# Fitting a minibinder to a Lipomyces VOC domain

A phenylalanine on one strand of the target, a VOC domain-containing protein from Lipomyces, meets several side chains of a 94-residue helical minibinder. All structures and outcomes described here come from model predictions, not experiments.

Target sequence: MPLHHVAVYVSDIKKSREFYDPVLAACGYVVSFAFDEFVYYAPASNPRAAEFGLTLADPSKPIGSTHVAFGASSPSEVAEWYQVAVKSGGKDNGAPGIRKEYHEGYYGAFVHDPDGHNIEFVHIDVACEAST

Starting binder: MSLRERFRELAERLERKYGVEKMSRAARFVWQMARNLEENGEALLSDEELRKVYEFLNEYVKSNGLKNYKAFIRKFKKVVSEIEALQGVIAALQ

The two are predicted to dock like this:
Amino acid sequence: MPLHHVAVYVSDIKKSREFYDPVLAACGYVVSFAFDEFVYYAPASNPRAAEFGLTLADPSKPIGSTHVAFGASSPSEVAEWYQVAVKSGGKDNGAPGIRKEYHEGYYGAFVHDPDGHNIEFVHIDVACEAST
Amino acid sequence: MSLRERFRELAERLERKYGVEKMSRAARFVWQMARNLEENGEALLSDEELRKVYEFLNEYVKSNGLKNYKAFIRKFKKVVSEIEALQGVIAALQ
């Protein structure tokens, strides 16, 4: 797997953790390391593989919006993760639903994090894809 | 004493010596590393790796060597350079 990890720049680690800690826990992640200036999360199934992180941004520079998607095992899981994200301070950017403009097996939900990063929860029904 | 308990004791020693609010940058890094490894170290590192990190951090705390952040971090990076689970931490350190 060539993608090893990704980090998003945030304006306030503590504020971002209020959103990401419960959201990533719902997605099956645990905190690997937490420092004042950065945090890394890993799948509970492989705690040694820190896959997603938060990095404190230089306050003199603008924070660009980044898009990150977390894969779910079912549409109901997508909806559940979305609810956790909204309850944890995320702002709605696309309620759970089928995204036919992508393809018929695509079920997604979108939330903005505290810095405006576009966080997606997605389930892709490969049987719809594989039926061809 | 278990390695988990050693990291807890190391963090507590720094808290008693400096207070959480008054730690230098290097002391605070060691405190946070000890807290992280107390909590998650057994899942993240082998016993050999944990002992290596503990011995290095403990020696710097005992020697009162935490005043020069840049020098401390350079030696820390060298000590843990082959510990896979710490590569993200190394990359994030300035």

That residue is the target's Phe33, and its aromatic neighbors are Phe35 and Phe38. The binder covers them with its second and fifth helices. Each variant is compared with the working design, the best one so far.

## Arg28Gln and Ala43Ser

This variant ranks level with the starting design. In the binder's second helix, Gln28 gives up arginine's salt bridge to the target's Asp36, and Ser43 only grazes the target's Pro47, where alanine packed. Neither contact appears essential.

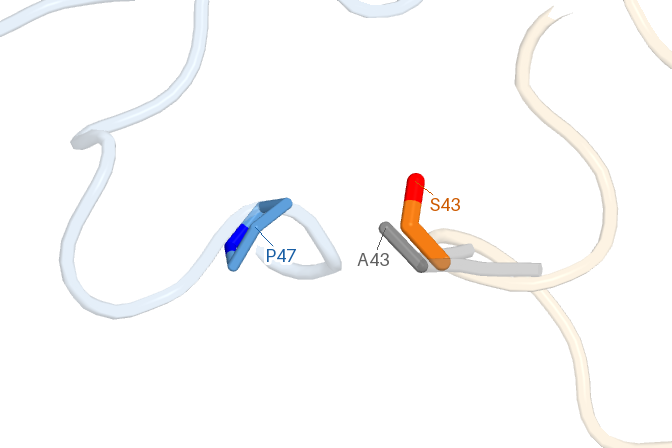
Ala43Ser beside the target's Pro47, with the old side chain gray, the new one orange and target residues blue. Each close-up shows one of several predicted models, with close polar atoms joined by dashes; the text counts only contacts that most of the models share.

## Ser81Ala and Val89Ile

Computed binding is essentially unchanged. Loop position 81 stays clear of the target, while Ile89, in the fifth helix, touches the same three target phenylalanines as valine. The extra carbon seems tolerated.

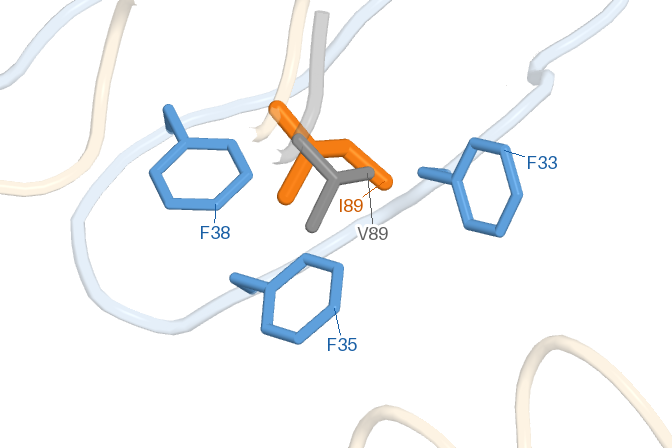
Val89Ile with the target's Phe33, Phe35 and Phe38.

## Gln32Met and Asn36Met

The variant ranks far lower, and the model cannot place it reliably. The binder's Gln32 and Asn36 hydrogen-bonded to the target's backbone at Asp36 and Ala34, respectively. Methionine lacks their amide groups, so it plausibly leaves that backbone unsatisfied.

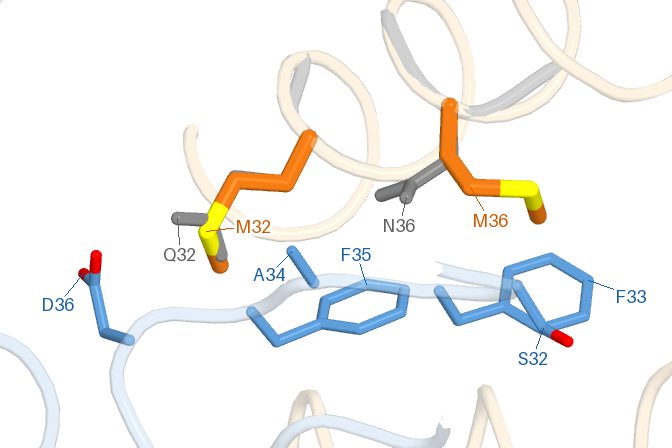
Gln32Met and Asn36Met overlaid on the earlier pose, near target residues Ser32 through Asp36.

## Asn36Ser, Leu45Glu, Glu49Ser and Gly88Ser

These mutations are predicted to diminish binding. Ser36 preserves the hydrogen bond to the target's Ala34, and Glu45 and Ser88 make only glancing contact. Ser49 drops the salt bridge to the target's Arg48, a possible cost that cannot be separated from the other changes.

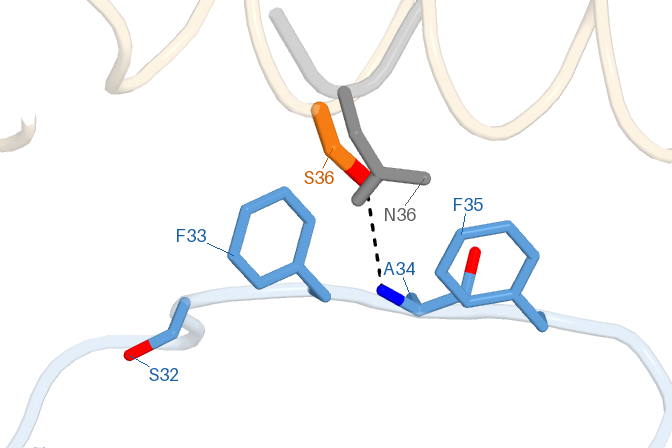
Asn36Ser beside target residues Ser32 through Phe35.

## Asn36Lys and Asn40Gln

Computed binding goes down sharply. Lys36 hydrogen-bonds to the target's backbone at Ser32 instead of Ala34, and Gln40 loses asparagine's bonds to the target's Val31 and Ser32. Both replacements remain polar, suggesting that the placement of a polar group matters along this strand.

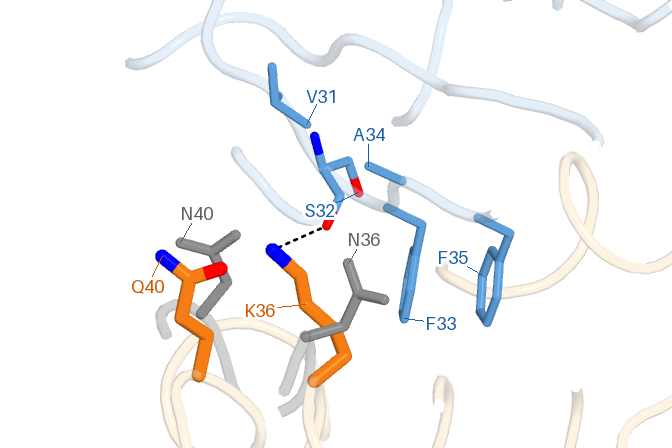
Asn36Lys and Asn40Gln along target residues Val31 through Phe35.

## Arg28Glu and Phe29His

This pair is predicted to destabilize the complex severely, leaving no dependable pose. Glu28 may repel the target's Asp36, which arginine attracted. His29 offers a smaller, more polar ring where phenylalanine lay against the target's Phe35. Either could be responsible.

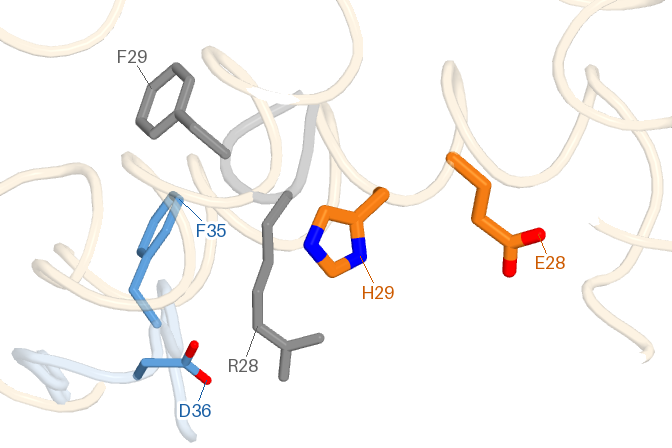
Arg28Glu and Phe29His superimposed on the earlier pose, with the target's Phe35 and Asp36.

## Arg28His and Gly88Trp

The ranking hardly moves. Glycine in the fifth helix merely brushed the target's Tyr40, whereas Trp88 lies against its His4, His5, Tyr40 and Ala50. Meanwhile His28 loses the salt bridge to the target's Asp36, so a gain and a loss may cancel.

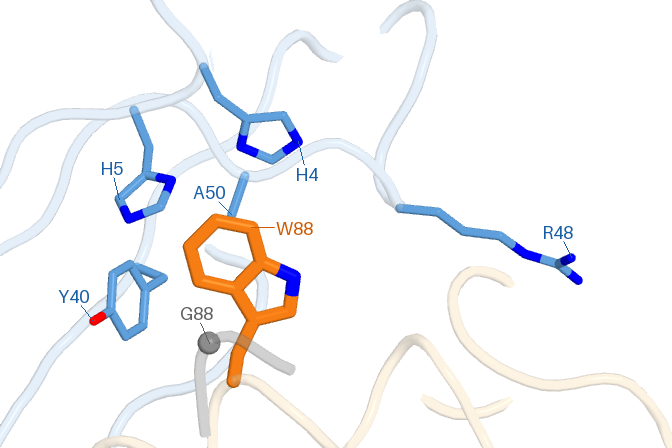
Gly88Trp among the target's His4, His5, Tyr40, Arg48 and Ala50.

## Gln32Asn and Leu45Met

The variant is predicted to bind more weakly. Asn32 still touches the target's Phe35 but makes neither hydrogen bond to its Asp36, probably because it is one carbon too short. Met45 remains peripheral, although the binder's Glu49 loses its salt bridge.

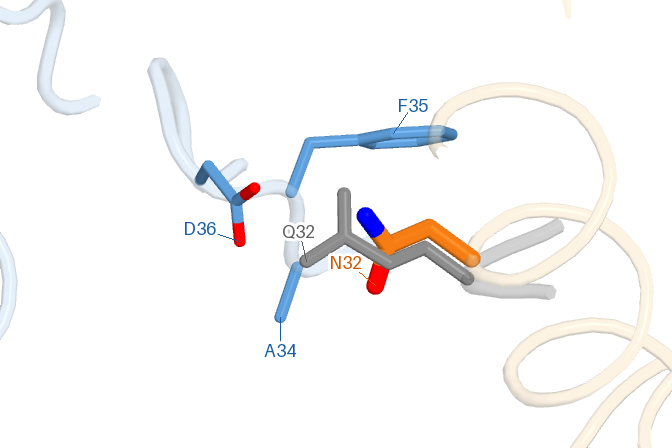
Gln32Asn beside the target's Ala34, Phe35 and Asp36.

## Leu37Phe and Asn40Gly

Together these rank lower. Phe37 contacts the target's Phe33 as leucine did, but Gly40 has no side chain to reach the backbone of the target's Val31 and Ser32. Glycine may also loosen the helix. None of the mutations so far is kept.

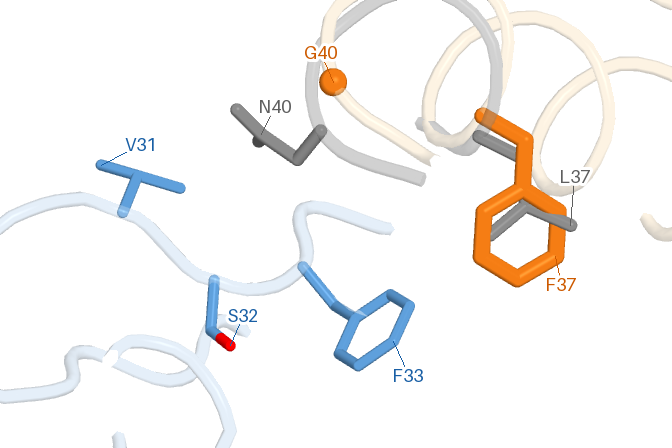
Leu37Phe and Asn40Gly near the target's Val31, Ser32 and Phe33.

## Val79Ala and Gly88Pro

This pair is predicted to boost binding and becomes the working design. Position 79, in the fourth helix, has no steady target contact before or after. Pro88 sets a compact nonpolar ring against the target's His5, Tyr40 and Ala50, which glycine left largely uncovered. Proline is the likelier contributor, though it is not tested alone.

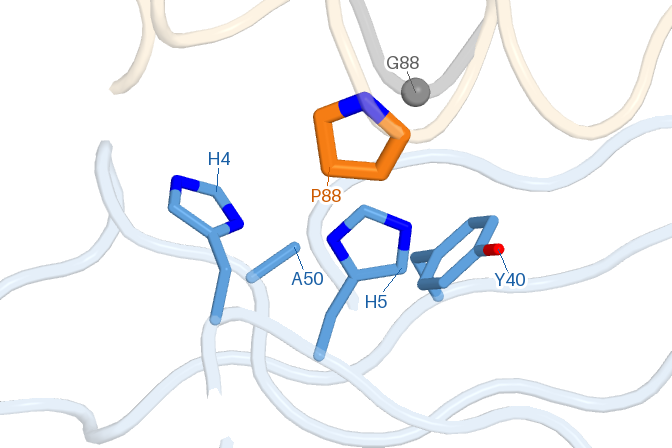
Gly88Pro with the target's His4, His5, Tyr40 and Ala50.

## Arg6Lys, Asn40Lys, Ser46Ile and Leu50Ser

Computed binding goes up, and all four mutations are carried forward. In the preceding working design, Asn40 only skimmed the target's Val31. The longer Lys40 restores hydrogen bonds to the backbone of the target's Val31 and Ser32.

In the nearby loop, Ile46 packs against the target's Arg48, which serine hardly reached, and the binder's Met33 and Leu45 gain contact with the target's Phe33. Positions 6 and 50 stay off the interface. The benefit belongs to the set as a whole.

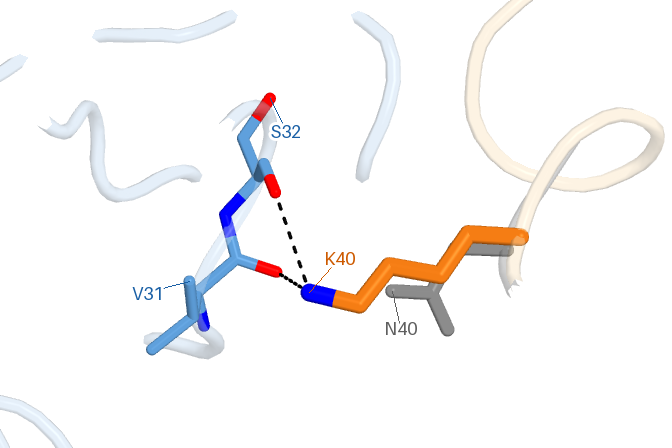
Asn40Lys beside the target's Val31 and Ser32.

## Gln32Met, Leu44Val, Ile46Thr and Pro88Tyr

The variant is predicted to bind much more weakly. Met32 forfeits both hydrogen bonds to the target's Asp36, Val44 trades the target's Ser32 for its Pro47, and Thr46 largely releases its Arg48. Tyr88 gains a hydrogen bond to the target's His4 but loses the backbone bond that Pro88 now makes to its Tyr40. The new contacts apparently cannot offset the losses.

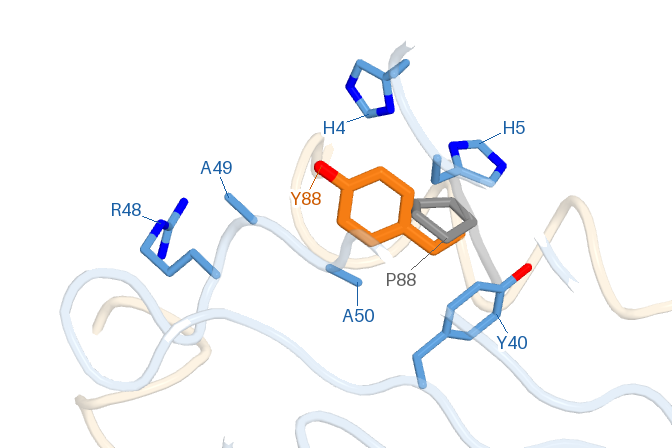
Pro88Tyr among the target's His4, His5, Tyr40, Arg48, Ala49 and Ala50.

## Met33Leu and Leu45Pro

These mutations rank far below the working design. The binder's Met33 spanned the target's Phe33 and Phe35, but branched Leu33 reaches only Phe35. Pro45 and the neighboring Leu44 also lose the target's Phe33. Uncovering that ring is a plausible cause.

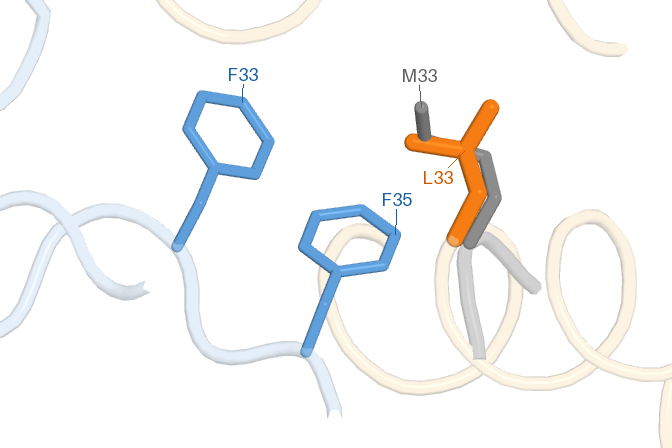
Met33Leu with the target's Phe33 and Phe35.

## Phe29Ile and Leu44Asn

A large drop in computed binding follows. Ile29 scarcely reaches the target's Phe35. Asn44 makes a backbone hydrogen bond to the target's Arg48 but abandons leucine's packing on its Ser32 and Phe33. Both changes remove nonpolar contact with the aromatic strand.

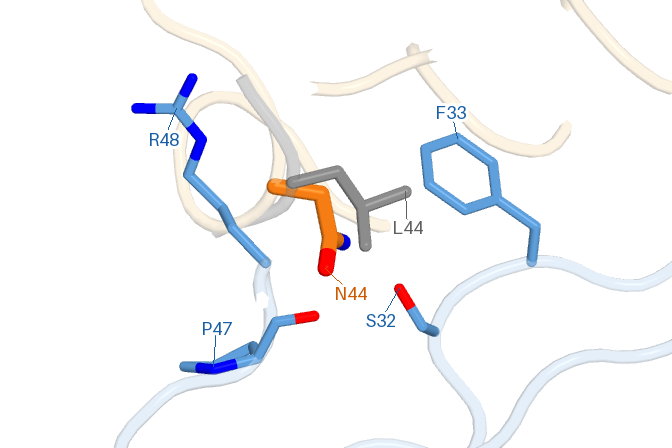
Leu44Asn near the target's Ser32, Phe33, Pro47 and Arg48.

## Phe29Tyr and Leu44Trp

The pair is predicted to destabilize the complex greatly, and its placement is uncertain. Tyr29 adds a hydroxyl to the ring that met the target's Phe35, while Trp44 adds bulk where leucine met its Phe33. Crowding is possible, but there are no reliable contacts to confirm it.

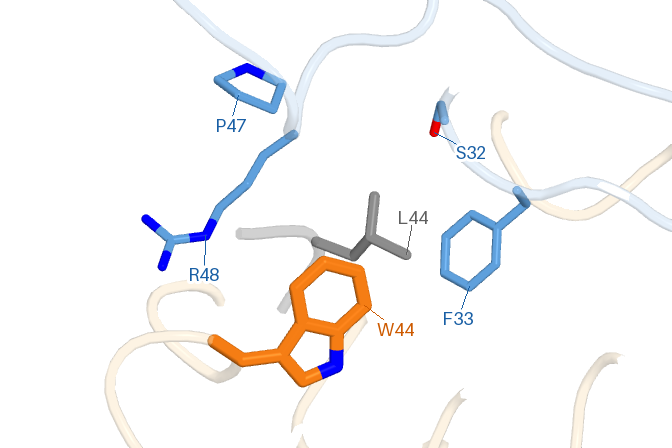
Leu44Trp laid over the earlier pose, near the target's Ser32, Phe33, Pro47 and Arg48.

## Gln32Leu and Val89Ile

This variant ranks lower. Ile89 extends valine's contacts to the target's Phe35 and Tyr40, but Leu32 cannot hydrogen-bond to its Asp36. Since Val89Ile appeared earlier in a neutral pair, losing glutamine is the more likely cause.

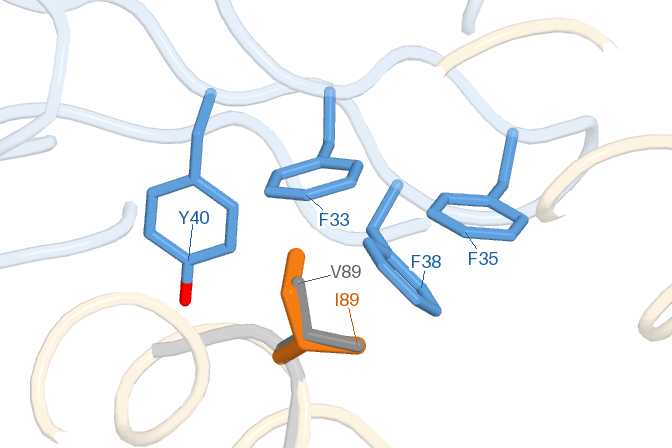
Val89Ile against the target's Phe33, Phe35, Phe38 and Tyr40.

## Phe29His, Ala85Val, Pro88Leu and Ala91Lys

Computed binding falls steeply, with no trustworthy pose. His29 again replaces the binder's partner for the target's Phe35. Val85 and Lys91 enlarge two fifth-helix alanines at the interface rim, and Leu88 removes the proline beside the target's Tyr40. Their effects cannot be separated.

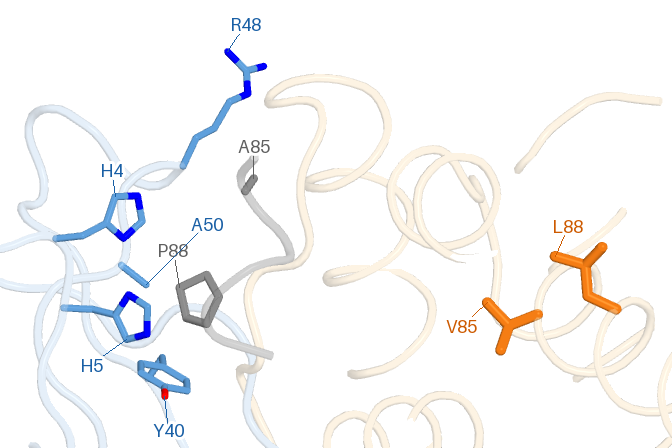
Pro88Leu and Ala85Val overlaid on the earlier pose, with the target's His4, His5, Tyr40, Arg48 and Ala50.

## The resulting design

The best design carries Arg6Lys, Asn40Lys, Ser46Ile, Leu50Ser, Val79Ala and Gly88Pro. It ranks far higher than the starting binder, and its interface is predicted with confidence.

Final binder: MSLREKFRELAERLERKYGVEKMSRAARFVWQMARNLEEKGEALLIDEESRKVYEFLNEYVKSNGLKNYKAFIRKFKKAVSEIEALQPVIAALQ

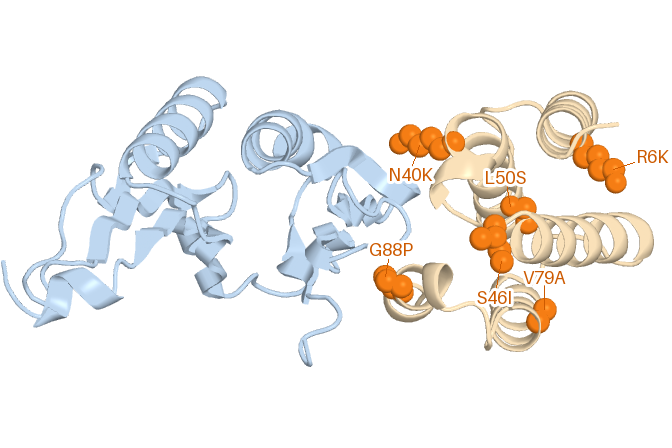
The final complex, with the target pale blue, the binder pale orange and changed side chains as orange spheres.

## What this target wants

The predictions favor nonpolar cover for the target's phenylalanines. The binder's Met33, Leu37, Leu44, Leu45 and Leu86 surround the target's Phe33, binder Phe29 meets target Phe35, and binder Val89, Ala92 and Leu93 cover target Phe38.

They also favor polar side chains that reach the adjacent backbone: binder Gln32 for target Asp36, binder Asn36 for target Ala34, and binder Lys40 for target Val31 and Ser32. At the edges, the preferred combination places compact Pro88 against the target's His5 and Tyr40, and nonpolar Ile46 along its Arg48. The salt bridge from the binder's Arg28 seems more dispensable.

The predictions argue against shortening Gln32 or making it nonpolar, and against uncovering the target's Phe33. Every variant that replaces the binder's Phe29, Gln32, Asn36 or Leu44 ranks lower, although always alongside other mutations, so those residues are the safest to preserve.